# A nanobody against a Leptospiraceae DUF4430 protein

A phenylalanine on a target helix anchored this site, with aromatic and aliphatic neighbors close by and charged loops around the edge. The target was a DUF4430 domain-containing protein from a Leptospiraceae bacterium, possibly just one domain of it.

Target sequence: MKAKWIIAILIVASLHCSPGEQSQSASGENSIEITLEGPSNAPEANKAIKVEFEEGTVLDLLLKTSSQGLLKFKYSGVGEKAFVESLQGVGPAGDGESGKYWIYSINGKLSNLGVGSQTIRGGDRLKWCYLSFAERNNCADK

Starting nanobody: QVQLVESGGGLVQPGRSLRLSCAASGYDLSKSWVAWYRQAPGKQRELVASITSADRTNYADSVKGRFTISRDNGKNTVYLQMNSLKPEDTAVYYCNVFVEDYWGQGTQVTVSS

This is the structural model for those sequences.
């Protein structure tokens, strides 16, 4: 049931000079790959980024990405009840079988936890997918 | 081992109500996205209602306004209150946790005059 896909990370490098600045931590232990697979009509919700992050909750990570201007998100609630209302301007839409939601997987496994409860650490891969409930396994590795 | 047990089904006349229960052992439903599915004979399972870990709910169009999903974290149980039942609601009802493929035996609901 659980499976995950990985998306390439863009790193800006100078092909004409020494790539010293590319030496952002090459160790996955200090960074998290975040991939967004949003609706096709929202380009900003379809991207991949890499963020320095040691350890915390997924909410802590989202707050860091927001403070760095990398992602925009809105949430409500606190702790275990924190809920992502939108990510890159896209929120839940539709009902029942046609309803779409942001769901996420970590290292290819779907998470059943809210963003305020799910821990994550450097080296992990976080994928956000905008899917119906029936499609949820498309966010996980096979 | 995780076990989900559905109960509360039965034979009822159209227009009546039933309340289904999904009780778990070996799994904490209070932090879980939980869904009720149903499967009528010869049909695929379909989503009926879901409740997220933050208590946000979603319903199939065919049951909106008639069914209510809720949880009682003190009893580690999720409920489906089914009002104004119709013959089209006849099915085996299953609960399922979002990220695990744990299914119980289901509970039969039959709406017939």

Nothing was measured in the lab: every structure and every effect was computed. Residues are numbered sequentially along each chain, not by an antibody scheme. Each variant was built from, and compared with, the best design so far, called the current lead.

## The Phe133 patch and the Asn112 loop

As a result of p.Ala35Tyr, predicted affinity fell sharply. The binder's Ala35, in CDR1, had rested against target Phe133, whereas the variant could not be placed reliably. Tyrosine was probably too large for the space, and the starting design remained the lead.

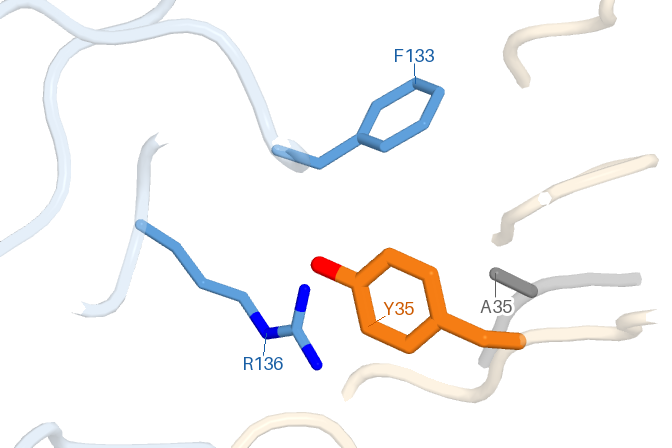
The p.Ala35Tyr site beside target Phe133 and Arg136, with the old side chain gray, the new one orange and target residues blue. Throughout, dashed lines are the polar contacts of just the one model drawn; a bond that most other predictions lack is treated as absent in the text.

The p.Tyr27Leu + p.Val99Thr variant was predicted to perform better and became the current lead. In CDR1, Leu27 gave up the tyrosine's hydrogen bond to target Asn112. In CDR3, Thr99 kept only Asn112 of the valine's target partners Leu110, Ser111 and Asn112. Threonine may have suited this polar loop, but the thinner contacts did not explain the gain.

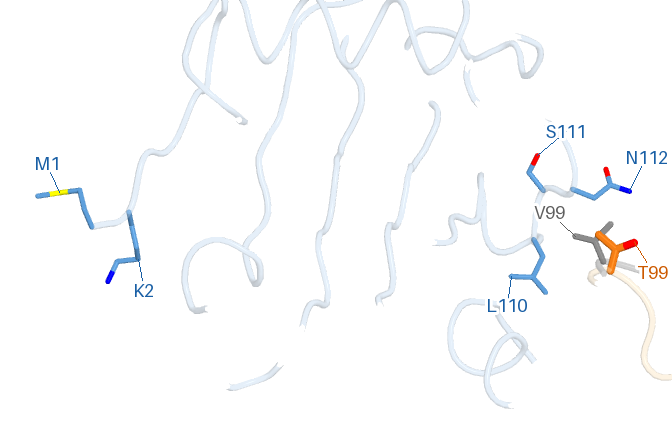
The p.Val99Thr site near target Leu110, Ser111 and Asn112.

As far as predicted binding went, p.Ala35Val + p.Tyr59Lys was neutral and was not kept. Val35 still met target Phe133. In CDR2, Lys59 preserved the backbone-to-backbone hydrogen bond with target Gly96, which needs no particular side chain.

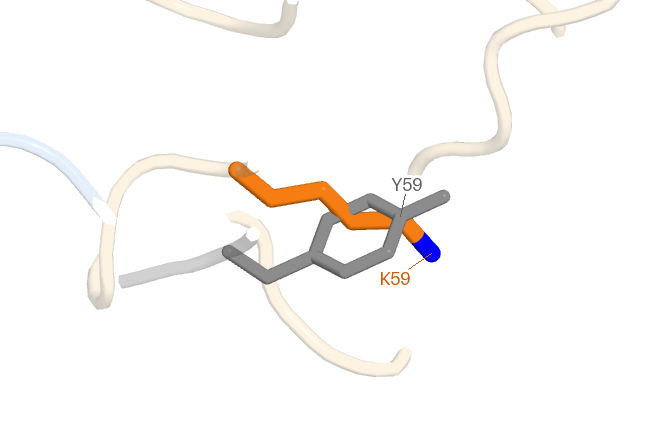
The p.Tyr59Lys site, with no target residue near enough to draw.

The p.Ser32Arg + p.Ser53Tyr pair left the modelled complex about as stable, and the lead stood. Arg32 in CDR1 traded a hydrogen bond to target Asn112 for contact with Asn112 and Leu113. Tyr53 in CDR2 reached target Phe83, Leu113 and Gly114, which serine had at most grazed, and its backbone bonded to Lys81. Losses elsewhere, including binder Tyr37 against target Phe133, may have offset this.

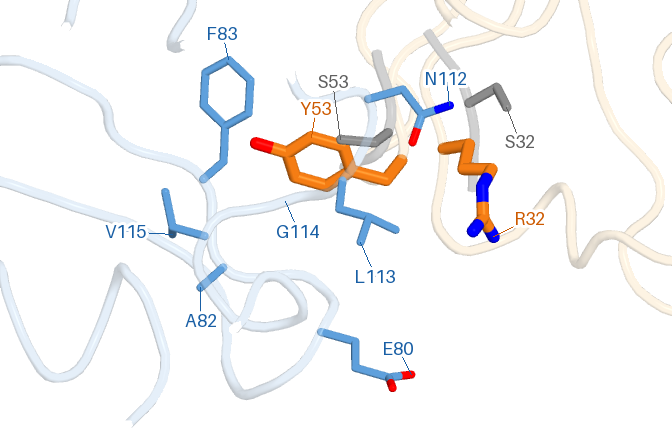
The p.Ser32Arg and p.Ser53Tyr sites among target Phe83, Asn112, Leu113 and Gly114.

## CDR3 and the neighboring loops

In terms of predicted binding, p.Asn96Met + p.Phe98Asp was a large step backward. In the binder's CDR3, Asn96 had touched target Phe133 and hydrogen-bonded to Arg136, while Phe98 lay among target Ile103, Leu110, Ser111, Asn112, Phe133 and Arg136. The variant had no dependable placement. Putting a charge in this partly hydrophobic pocket was probably costly, though methionine may have contributed.

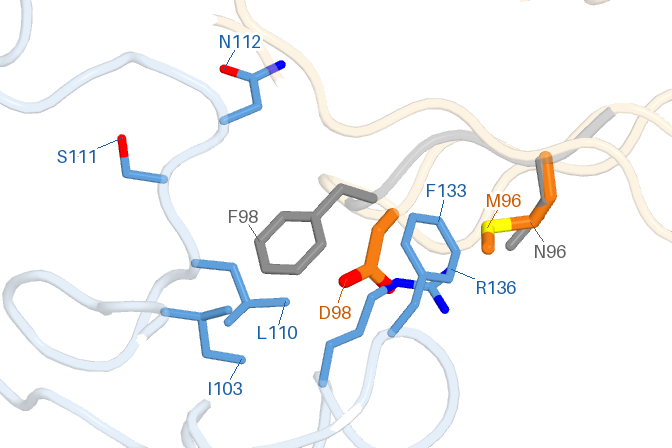
The p.Asn96Met + p.Phe98Asp variant laid onto the earlier design's pose, near target Ile103, Leu110, Phe133 and Arg136.

Per the model, p.Thr52Ser + p.Ser53Ile probably impaired recognition severely. In CDR2, position 52 only brushed target Phe83 before and after, while Ile53 gained firmer contact with it. Binder Lys64 lost its packing against target Asp95. These shifts did not account for so large a drop.

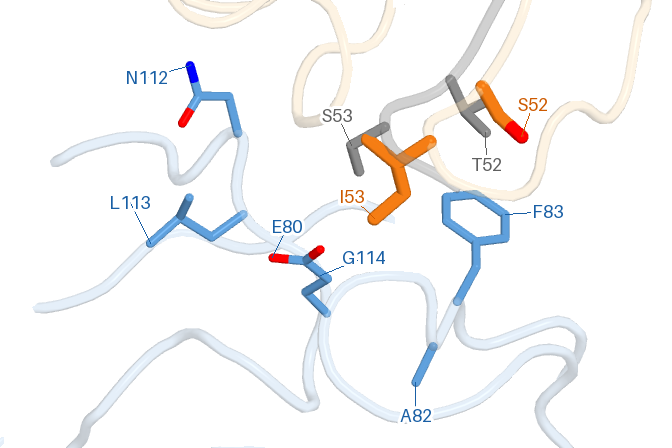
The p.Thr52Ser and p.Ser53Ile sites near target Phe83, Leu113 and Gly114.

With p.Phe98Ile, predicted affinity was lost. Isoleucine retained the backbone hydrogen bond to target Arg136 and most of the pocket, but no longer reached Leu110 or Ser111. Hydrophobicity alone seemed insufficient without the ring's reach.

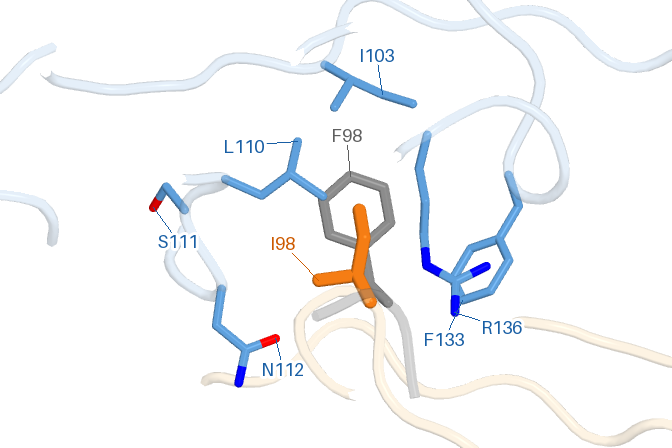
The p.Phe98Ile site among target Ile103, Leu110, Ser111, Phe133 and Arg136.

The p.Ser30Arg variant performed on par with the current lead in the prediction and was set aside. Neither side chain at this CDR1 position made lasting contact with the target.

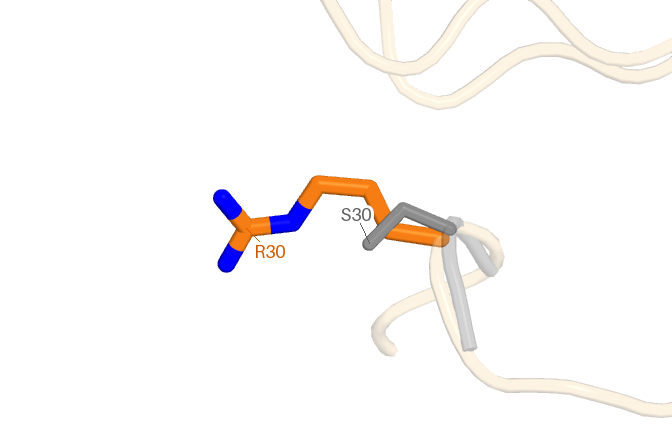
The p.Ser30Arg site, with no target residue within drawing range.

For predicted binding, p.Phe98Gly was highly detrimental. Glycine removed the ring that had spanned the target pocket from Leu110 to Phe133, and no trustworthy binding arrangement emerged. An empty pocket and a looser CDR3 were plausible causes.

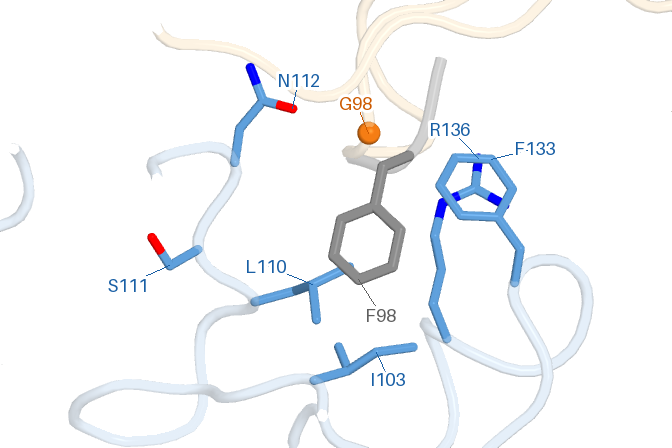
The p.Phe98Gly site facing target Ile103, Leu110, Phe133 and Arg136.

The p.Thr99Ser + p.Asp101Gly pair destabilized the modelled complex. Ser99 kept target Asn112 and added Leu110, while Gly101 lost the aspartate's faint contact with target Arg136 and Asn137. Binder Val97 and Glu100 also lost backbone hydrogen bonds to Arg136, suggesting that CDR3 had shifted. The lead was unchanged.

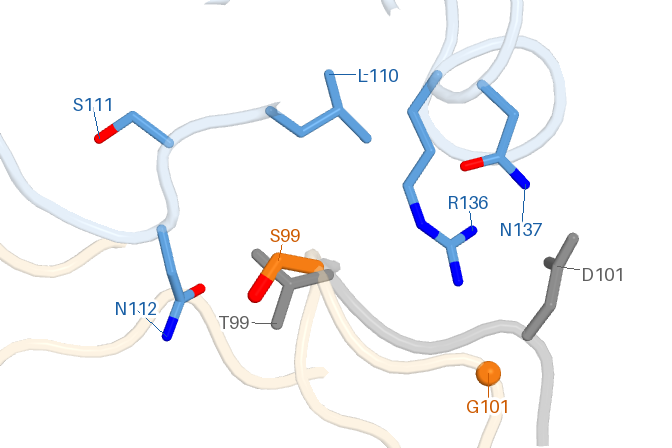
The p.Thr99Ser and p.Asp101Gly sites near target Leu110, Asn112, Arg136 and Asn137.

## CDR1 and CDR2 across the aromatic face

In terms of predicted binding, p.Ser30Arg + p.Ser50Leu was an improvement and became the current lead. Arg30 only grazed target Lys81. In CDR2, Ser50 had scarcely reached target Tyr101, but Leu50 nestled against both Tyr101 and Phe133, and binder Thr52 settled onto target Phe83. Since p.Ser30Arg alone had been neutral, the gain probably came from leucine filling the space beside the rings.

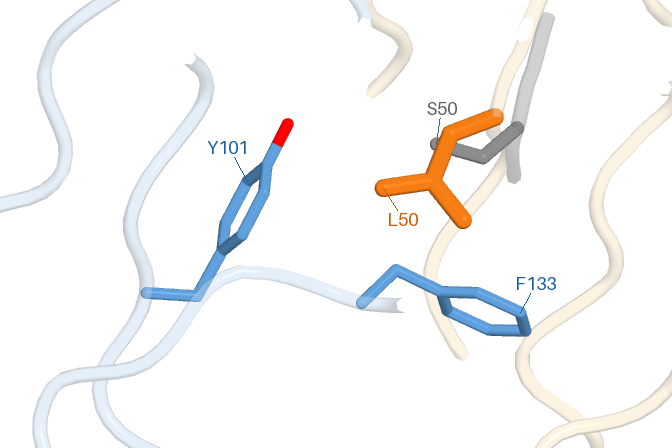
The p.Ser50Leu site beside target Tyr101 and Phe133.

Per the model, p.Ser32His probably impaired recognition. Histidine kept the serine's hydrogen bond to target Asn112 and added packing there. However, binder Trp33 lost target Ile103, and binder Asn58 lost its packing against target Tyr101. The ring may have displaced its neighbors, although bulky arginine had been tolerated here alongside Tyr53.

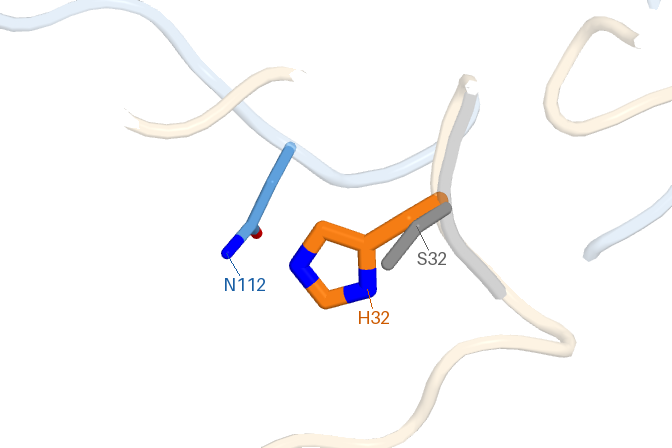
The p.Ser32His site next to target Asn112.

As a result of p.Ala35Met + p.Ala54Glu, predicted affinity declined. Met35 still touched target Phe133, and Glu54 in CDR2 added target Gly114 to the alanine's Lys81 and Phe83, without forming a salt bridge. Binder Leu50 lost Phe133 and Trp33 lost Ile103. Crowding by methionine was plausible but was not tested alone.

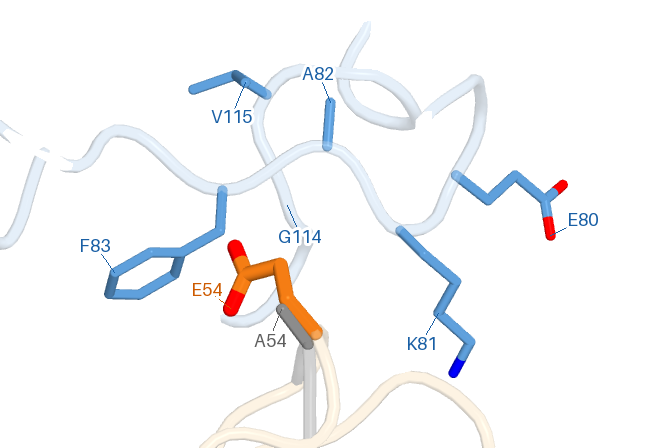
The p.Ala54Glu site near target Lys81, Phe83 and Gly114.

The p.Trp33Val + p.Ala35Met variant was predicted to perform far worse than the current lead. In CDR1, Trp33 had covered target Tyr101, Ile103 and Phe133. Valine reached only Phe133, though its backbone bonded to target Asn112. Met35 stayed against Phe133, while binder Asn96 lost its bond to target Arg136. Losing the broad indole probably added to any cost of methionine.

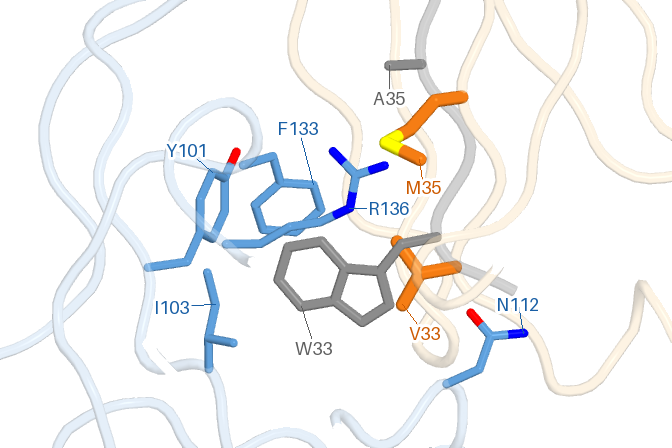
The p.Trp33Val and p.Ala35Met sites facing target Tyr101, Ile103 and Phe133.

## The polar rim

As far as predicted binding went, p.Asp55Ile + p.Asp101Ala was strongly detrimental. Ile55 in CDR2 abolished the salt bridge with target Lys81, which binder Ala54 also stopped touching. Ala101 lost the weak contact near target Arg136. Both mutations removed an acid beside a basic residue, so either could have mattered.

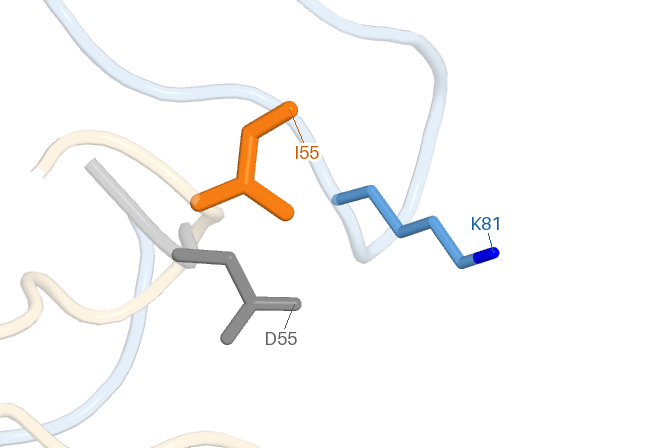
The p.Asp55Ile site near target Lys81.

The p.Tyr59Pro mutation destabilized the modelled complex. The backbone hydrogen bond to target Gly96 vanished, and binder Leu47 and Asn58 lost contacts along the same loop. Lysine had kept this bond, so proline's missing amide hydrogen or rigid backbone was the likely cause.

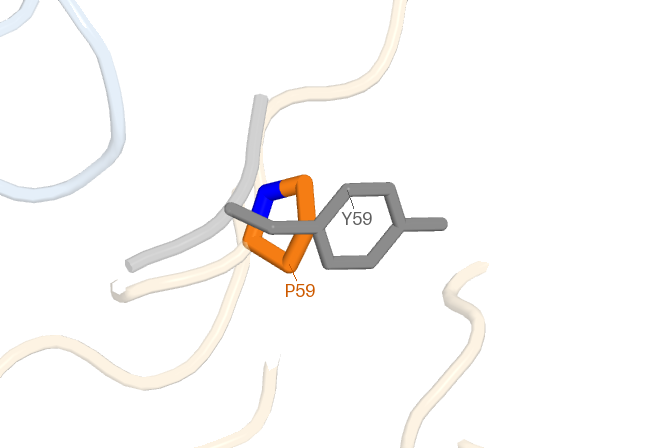
The p.Tyr59Pro site, with no target residue close enough to show.

In terms of predicted binding, p.Leu27Tyr improved on the current lead and was kept. Leucine had only skimmed target Asn112, whereas the restored tyrosine hydrogen-bonded to it, and binder Thr99 gained target Leu110. This suggested that the earlier gain from p.Tyr27Leu + p.Val99Thr had come from threonine, although the background had since changed.

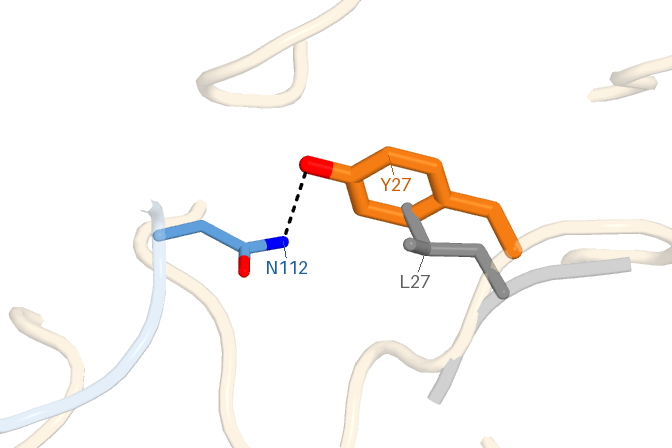
The p.Leu27Tyr site beside target Asn112.

## What the target wants

The best design carried p.Ser30Arg + p.Ser50Leu + p.Val99Thr. It was predicted to bind far better than the start, with moderate confidence in its interface.

Final nanobody: QVQLVESGGGLVQPGRSLRLSCAASGYDLRKSWVAWYRQAPGKQRELVALITSADRTNYADSVKGRFTISRDNGKNTVYLQMNSLKPEDTAVYYCNVFTEDYWGQGTQVTVSS

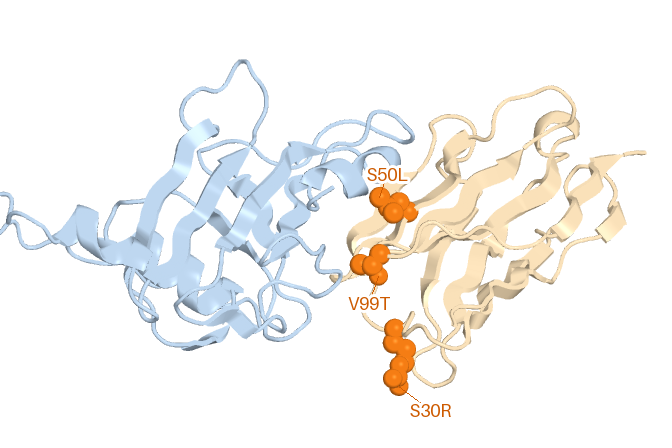
The final complex, with the target pale blue, the binder pale orange and side chains that differ from the start as orange spheres.

The predictions favored a closely fitted hydrophobic core around target Phe133, Tyr101 and Ile103. On the binder, that meant broad aromatics at 33 and 98, leucine at 50 and a small side chain at 35.

Around the core, they favored polar partners: binder Tyr27, Ser32 and Thr99 at target Asn112, binder Asp55 at target Lys81, and binder Asn96 and the CDR3 backbone at target Arg136. Position 59 appeared to need mainly a backbone able to bond with target Gly96. Salt bridges from binder Arg56 and Lys64 to target Glu85 and Asp95 were present at both start and finish, but neither residue was mutated.

The predictions argued against bulk at 35, smaller or charged residues at 98, proline at 59, pairing Ser52 with Ile53, and removing the binder's aspartates at 55 and 101 together.